Side-chain changes in a minibinder against an SseB N-terminal domain-containing protein

Target, from Frankiaceae: MERELLTPSGQGDRGDADETLRAALVSRDEPAVAAALAGARVFVAIEARLVETDGDTGAEKTSEMVLVTLRVPSGATAIPAFSSVEALARWRRAARPVPVPGRLLGAEAVRAGHRAIVLDIAGPVMATIDGDLLRQLAAA

Starting binder, 86 residues: QNIVKRLFKIFIEKAEDLLEDFKEKLKSNGDSDNNDIAEILFWIELQNLFQEFLEIFKELAKEGKASKDEIEEFKEEFEDFLSEFQ

Modelled complex:
Amino acid sequence: MERELLTPSGQGDRGDADETLRAALVSRDEPAVAAALAGARVFVAIEARLVETDGDTGAEKTSEMVLVTLRVPSGATAIPAFSSVEALARWRRAARPVPVPGRLLGAEAVRAGHRAIVLDIAGPVMATIDGDLLRQLAAA
Amino acid sequence: QNIVKRLFKIFIEKAEDLLEDFKEKLKSNGDSDNNDIAEILFWIELQNLFQEFLEIFKELAKEGKASKDEIEEFKEEFEDFLSEFQ
């Protein structure tokens, strides 16, 4: 069993921002944001993607839940993450919020070759965790 | 007076400010990783700007002050702006 729960005990989590992370975001100090993220629960965006079965065997259409990522024309990618459910809804109301530990999100970003974690793309205060800060988060 | 045309002008001015910021970051960056981050930020900020103005036009349409055709024209102007970066 993981020592960090992907969801806090269910009775208390209304999807509000981690207070230390929110304070760090307001400070606009990206090293402080990365430090706070290591101890925070954040949300990633999950969406259904239609996966069609090959036409020979059926009309069954299935979907899978996939992590939303950002890709720019050059091919570079980043993971959007959100301090709160509300912050995710500001960006994409239809996306399903999934709580993750910030430390594990950092590890996944590095493993998959993403250049950055982008926190709270739609505001109120956006932050980018990249470069050495991202590598430090992943090792935390 | 055509509020939609005024909003288009403001959108374009803000989008060009974002582009200038991006170009300045490219000139000051020393490696490709920083250029990737600058590009990611540019596209995020541009998309956020577009969505902000799109919501303004949708609210105007609810009040009868903008039409669906004008909203589609805004979307087309955004695509035209994007094509200038190729």

The target site includes strand residues Leu70, Val72, Ala78 and Val118, loop residues Pro73, Ser74, Arg115, Ile121, Met126 and Asp130, and helical Arg135. All structures and binding effects are computed estimates, untested by experiment. Each trial modifies the baseline, the best design so far. Initially this is the starting binder, which has no reliable placement on the target and hence no assignable contacts.

Trial 1 changes Leu41 to Trp, Ile44 to Val and Asn48 to Asp in the binder's second helix. The predicted interaction loses strength against the baseline. The variant also lacks a reliable placement, so contacts cannot explain the loss.

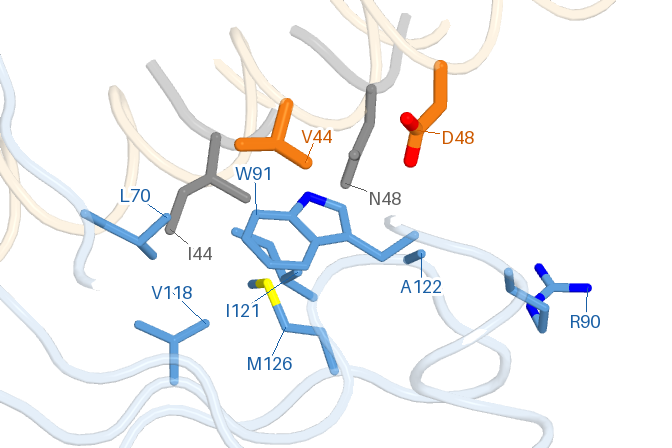
Ile44 to Val and Asn48 to Asp near target Leu70, Val118, Ile121 and Met126, with old side chains gray, new ones orange and target residues blue. In every panel, a dashed line is a polar contact in that particular model; only those that persist from model to model count as bonds in the text.

Trial 2 changes Lys25 to Ser in the first helix. Predicted affinity is roughly maintained. Removing this positive charge leaves the placement unresolved, and the change is not kept.

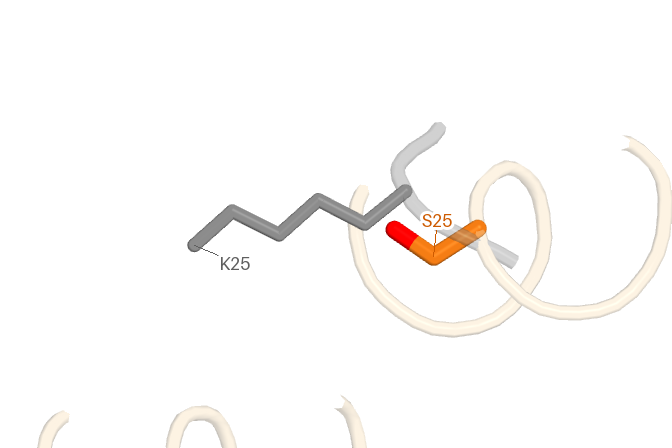
Lys25 to Ser, with no target residue close enough to draw.

Trial 3 changes Ile37 to Tyr in the second helix. Relative to the baseline, this makes a poorer predicted binder. The aromatic ring brings no dependable contacts that would suggest why.

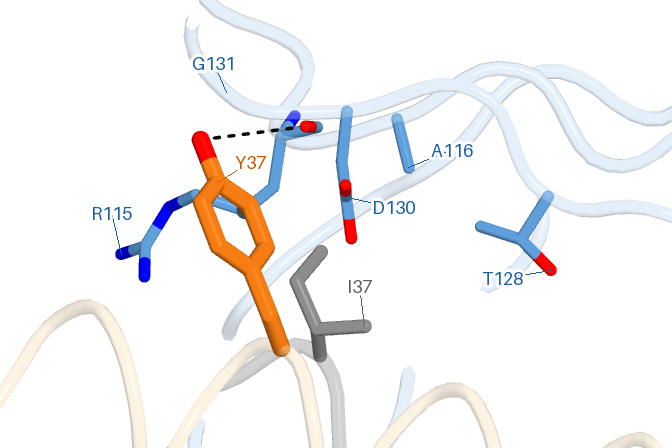
Ile37 to Tyr near target Arg115, Thr128 and Asp130.

Trial 4 changes Asp36 to Gln, Glu39 to Ser and Asn48 to Leu, all in the second helix. The modeled interaction weakens. Two negative charges are gone, but with the complex still uncertain, their role is unknown.

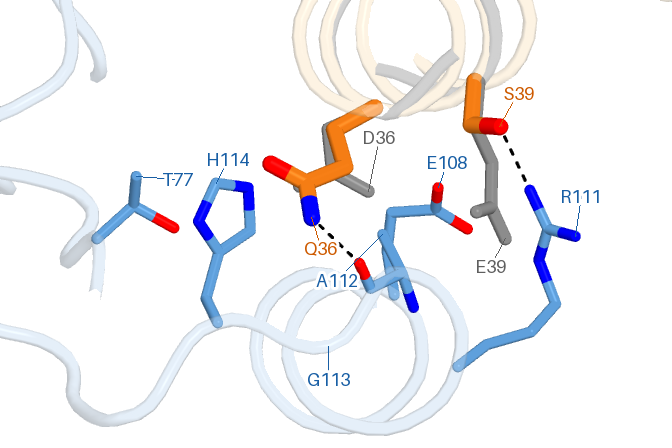
Asp36 to Gln and Glu39 to Ser near target Thr77, Arg111 and His114, with the old binder overlaid on the new pose.

Trial 5 changes Ile37 to Asn. Expected affinity decreases. A small polar residue serves no better than tyrosine here, again without a defined interface to interpret.

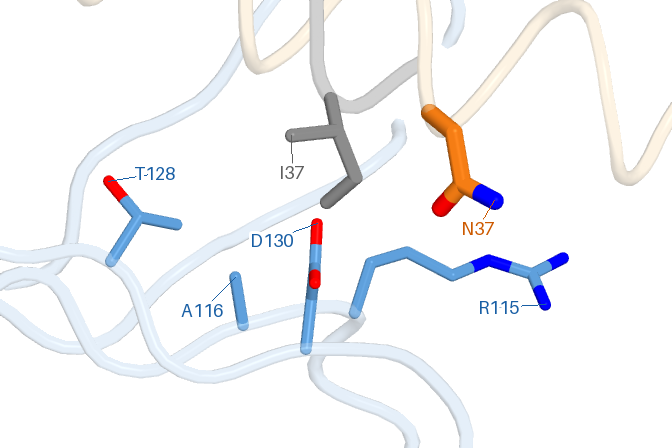
Ile37 to Asn near target Arg115, Thr128 and Asp130.

Trial 6 changes Ile37 to Leu, Glu39 to Phe, Trp43 to Phe and Asn48 to Val. The result is a poorer predicted binder. Replacing polar groups with hydrocarbon along the second helix does not settle its position.

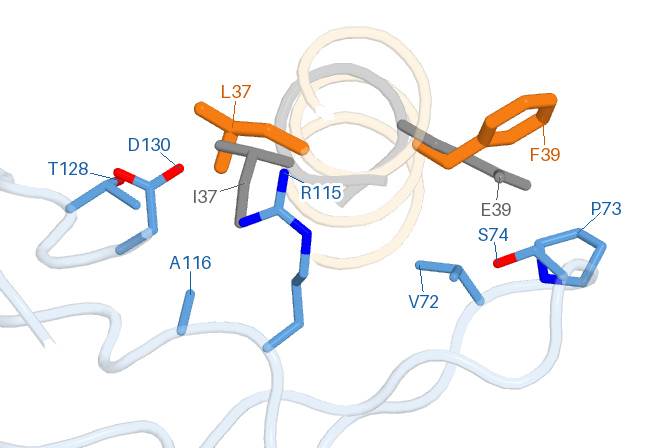
Ile37 to Leu and Glu39 to Phe near target Val72, Ser74, Arg115 and Asp130.

Trial 7 changes Asp36 to Glu, Glu39 to Leu, Ile40 to Phe and Asn48 to Trp. The computed interaction loses strength. The added bulk yields no trustworthy complex, and the individual effects cannot be separated.

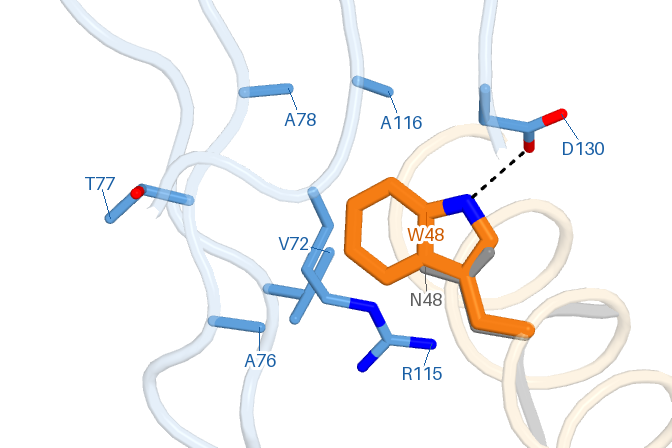
Asn48 to Trp near target Val72, Ala78 and Arg115, with the old binder overlaid on the new pose.

Trial 8 changes Ile44 to Val alone. Predicted affinity decreases, for no reason the uncertain placement can reveal. The starting binder remains the baseline.

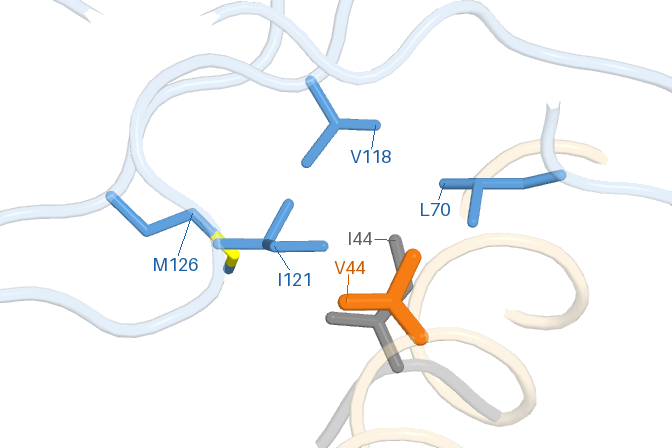
Ile44 to Val near target Leu70, Val118, Ile121 and Met126.

Trial 9 changes Asp33 to Glu, Asn34 to Asp and Gln51 to Arg in the second helix. Together they make a far better predicted binder, which becomes the baseline. The binder now has a defined position. Its Glu33 rests against target Arg115 and forms a salt bridge with Arg135. Binder Asp34 has no persistent contact, and Arg51 only grazes target Trp91 and Ala122. Glutamate's extra methylene may bring the carboxylate within reach of Arg135, although no variant isolates this change.

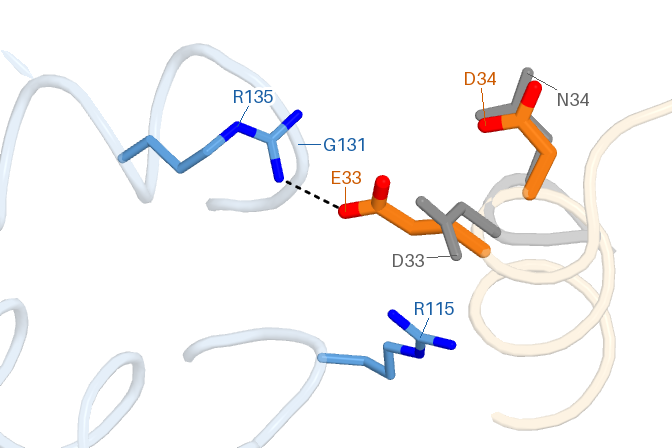
Asp33 to Glu and Asn34 to Asp near target Arg115, Gly131 and Arg135.

Trial 10 changes Ile37 to Asn, Ile40 to Ser and Asn48 to Ser. In the baseline, Ile37 lies against target Asp130, Ile40 contacts Val72, Ala78 and Arg115, and Asn48 hydrogen-bonds to the backbone of Ile121. The predicted interaction weakens sharply, and the defined placement is lost. The polar replacements probably remove useful nonpolar packing, while Ser48 may be too short for the hydrogen bond.

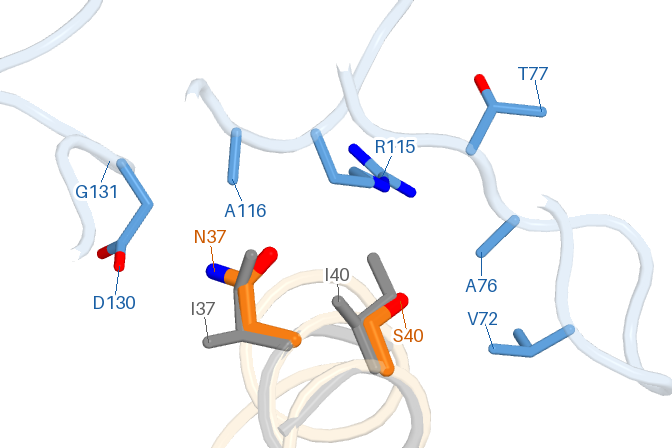
Ile40 to Ser and Ile37 to Asn near target Val72, Arg115 and Asp130, with the variant overlaid on the baseline pose.

Trial 11 changes Glu84, a third-helix residue with no lasting target contact, to Ile. Predicted affinity increases, and the change is carried forward. Ile84 only brushes target Arg71. So light a contact does not explain the gain, which might instead reflect removal of the charge.

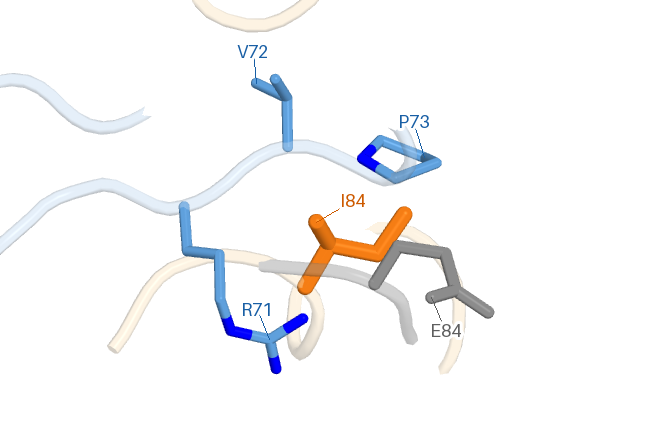
Glu84 to Ile near target Arg71, Val72 and Pro73.

Trial 12 changes Ile40, which sits against target Val72, Ala78 and Arg115, to Tyr. This makes a far poorer predicted binder, with no reliable placement. The ring is probably too large for the space. Variants carrying Ser or Phe here also fare worse, alongside other changes, which is consistent with a need for a medium-sized aliphatic residue.

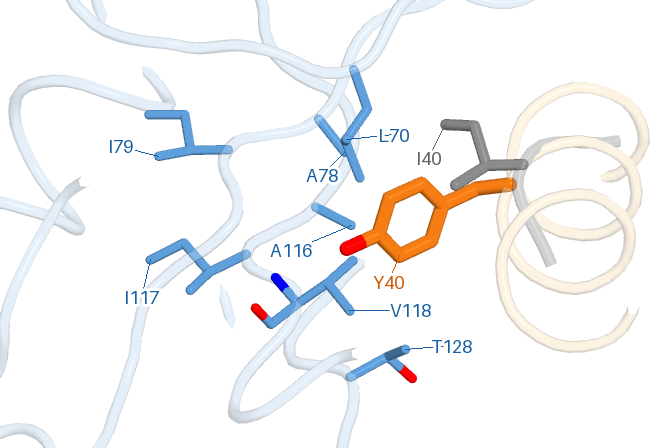
Ile40 to Tyr near target Leu70, Ala78 and Val118, with the variant overlaid on the baseline pose.

Trial 13 changes Trp43 to Tyr and Ile44 to Val in the second helix, and Ile84 to Met and Phe85 to Ile in the third. Trp43 contacts target Val72 and Pro73, while Ile44 contacts Leu70, Val118, Ile121 and Met126. Ile84 grazes target Arg71, and Phe85 rests on Leu70. The modeled interaction gains strength, and this variant becomes the baseline.

Tyr43 keeps the partners of tryptophan, and Val44 keeps those of isoleucine except Leu70. Met84 and Ile85 have no persistent contacts, but the binder's terminal Gln86 now meets target Pro73. Smaller side chains may let the helices seat differently, though no single change can be credited. Val44 alone was unfavorable in the starting binder, so its effect may depend on context, or the other changes may outweigh it.

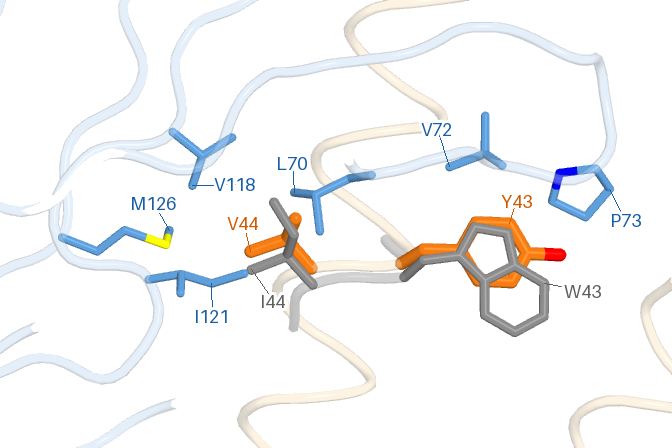
Ile44 to Val and Trp43 to Tyr near target Val72, Pro73, Val118, Ile121 and Met126.

Trial 14 changes Glu33 to Gln, Glu39 to Leu and Tyr43 to Met. Glu33 touches target Arg115 and pairs with Arg135. Glu39 lies against target Val72 and Ser74, hydrogen-bonding to the serine's side chain and backbone, and Tyr43 covers Val72 and Pro73. Predicted affinity falls steeply, and the placement becomes uncertain. Glutamine cannot form the salt bridge, leucine cannot make the hydrogen bonds, and methionine lacks a ring to lay against proline. Any of these may contribute.

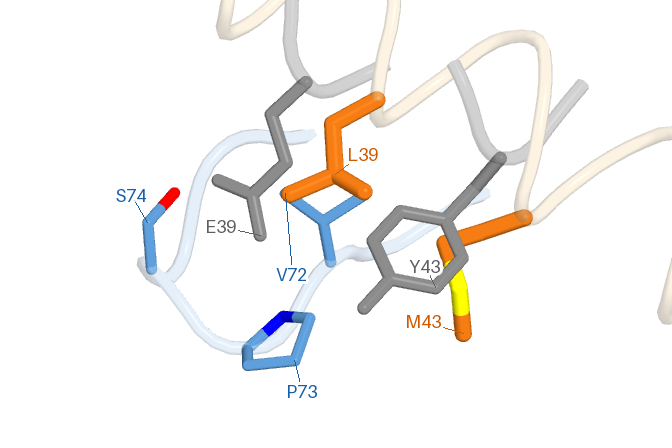
Glu39 to Leu and Tyr43 to Met near target Val72, Pro73 and Ser74.

Trial 15 changes Glu33 to Gln, Asp36 to Leu, Glu39 to Phe and Gln86 to Tyr. Glu33 and Glu39 engage target Arg135 and Ser74 as before. Asp36 touches target Ala76 and forms a salt bridge with Arg115, and Gln86 rests on Pro73. The variant is a far poorer predicted binder and has no dependable position. Losing the carboxylates that serve both arginines and the serine is a likely cause.

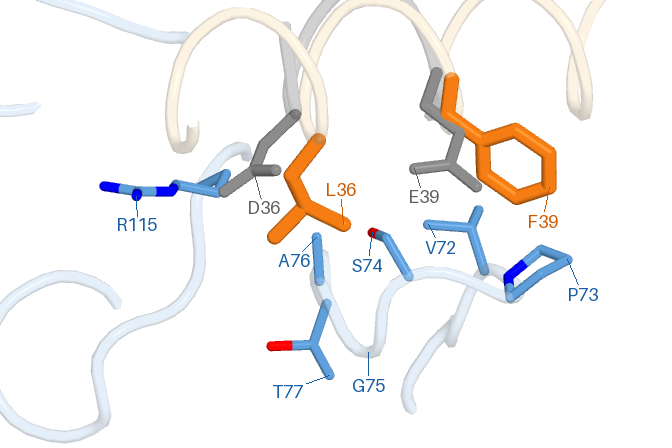
Asp36 to Leu and Glu39 to Phe near target Ser74, Ala76 and Arg115, with the variant overlaid on the baseline pose.

Trial 16 changes Ile37 to Thr, Leu41 to Ile and Asn48 to Asp. Ile37 contacts target Asp130, Leu41 lightly touches Met126 and Thr128, and Asn48 hydrogen-bonds to the Ile121 backbone. The computed interaction loses much of its strength, along with its defined placement. Threonine offers less packing surface, and if Asn48 donates its hydrogen bond to a carbonyl, aspartate could not substitute.

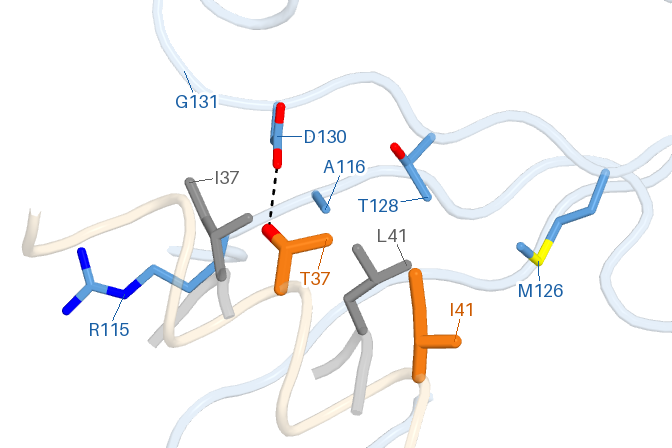
Ile37 to Thr and Leu41 to Ile near target Met126, Thr128 and Asp130.

The best design comes from trial 13 and has a confidently modeled interface, with far better predicted binding than the start. It carries Glu33, Asp34, Tyr43, Val44, Arg51, Met84 and Ile85.

Final binder: QNIVKRLFKIFIEKAEDLLEDFKEKLKSNGDSEDNDIAEILFYVELQNLFREFLEIFKELAKEGKASKDEIEEFKEEFEDFLSMIQ

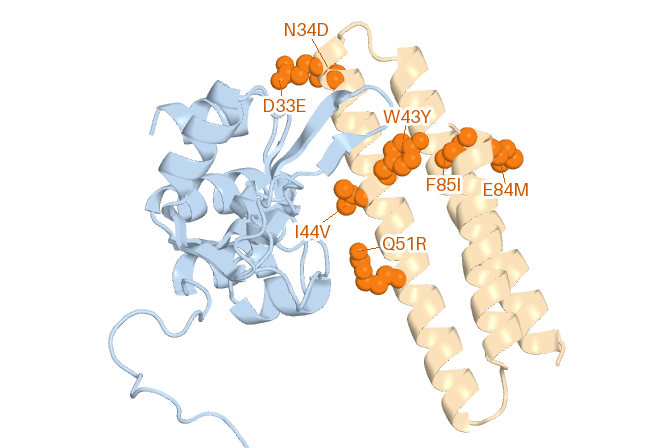
The final complex, with the target pale blue, the binder pale orange and side chains that differ from the start as orange spheres.

The predictions favor an interface carried by the binder's second helix. It presents acidic side chains at 33 and 36 for target Arg135 and Arg115, and a hydrogen-bonding glutamate at 39 for Ser74. Isoleucines at 37 and 40 supply packing, an aromatic residue at 43 covers target Val72 and Pro73, and a branched aliphatic residue at 44 meets Val118, Ile121 and Met126. Asparagine at 48 reaches the target's Ile121 backbone. At the edge, the models favor a nonpolar residue over glutamate at binder position 84, and Gln86 adds contact with target Pro73.

The predictions disfavor aromatic bulk at 40, small polar residues at 37 and 40, removal of the acidic groups, and replacement of Asn48. Most of these preferences rest on grouped changes. The penalties for Tyr40 and, in the starting binder, for Tyr37, Asn37 and Val44 are the only ones isolated by single changes.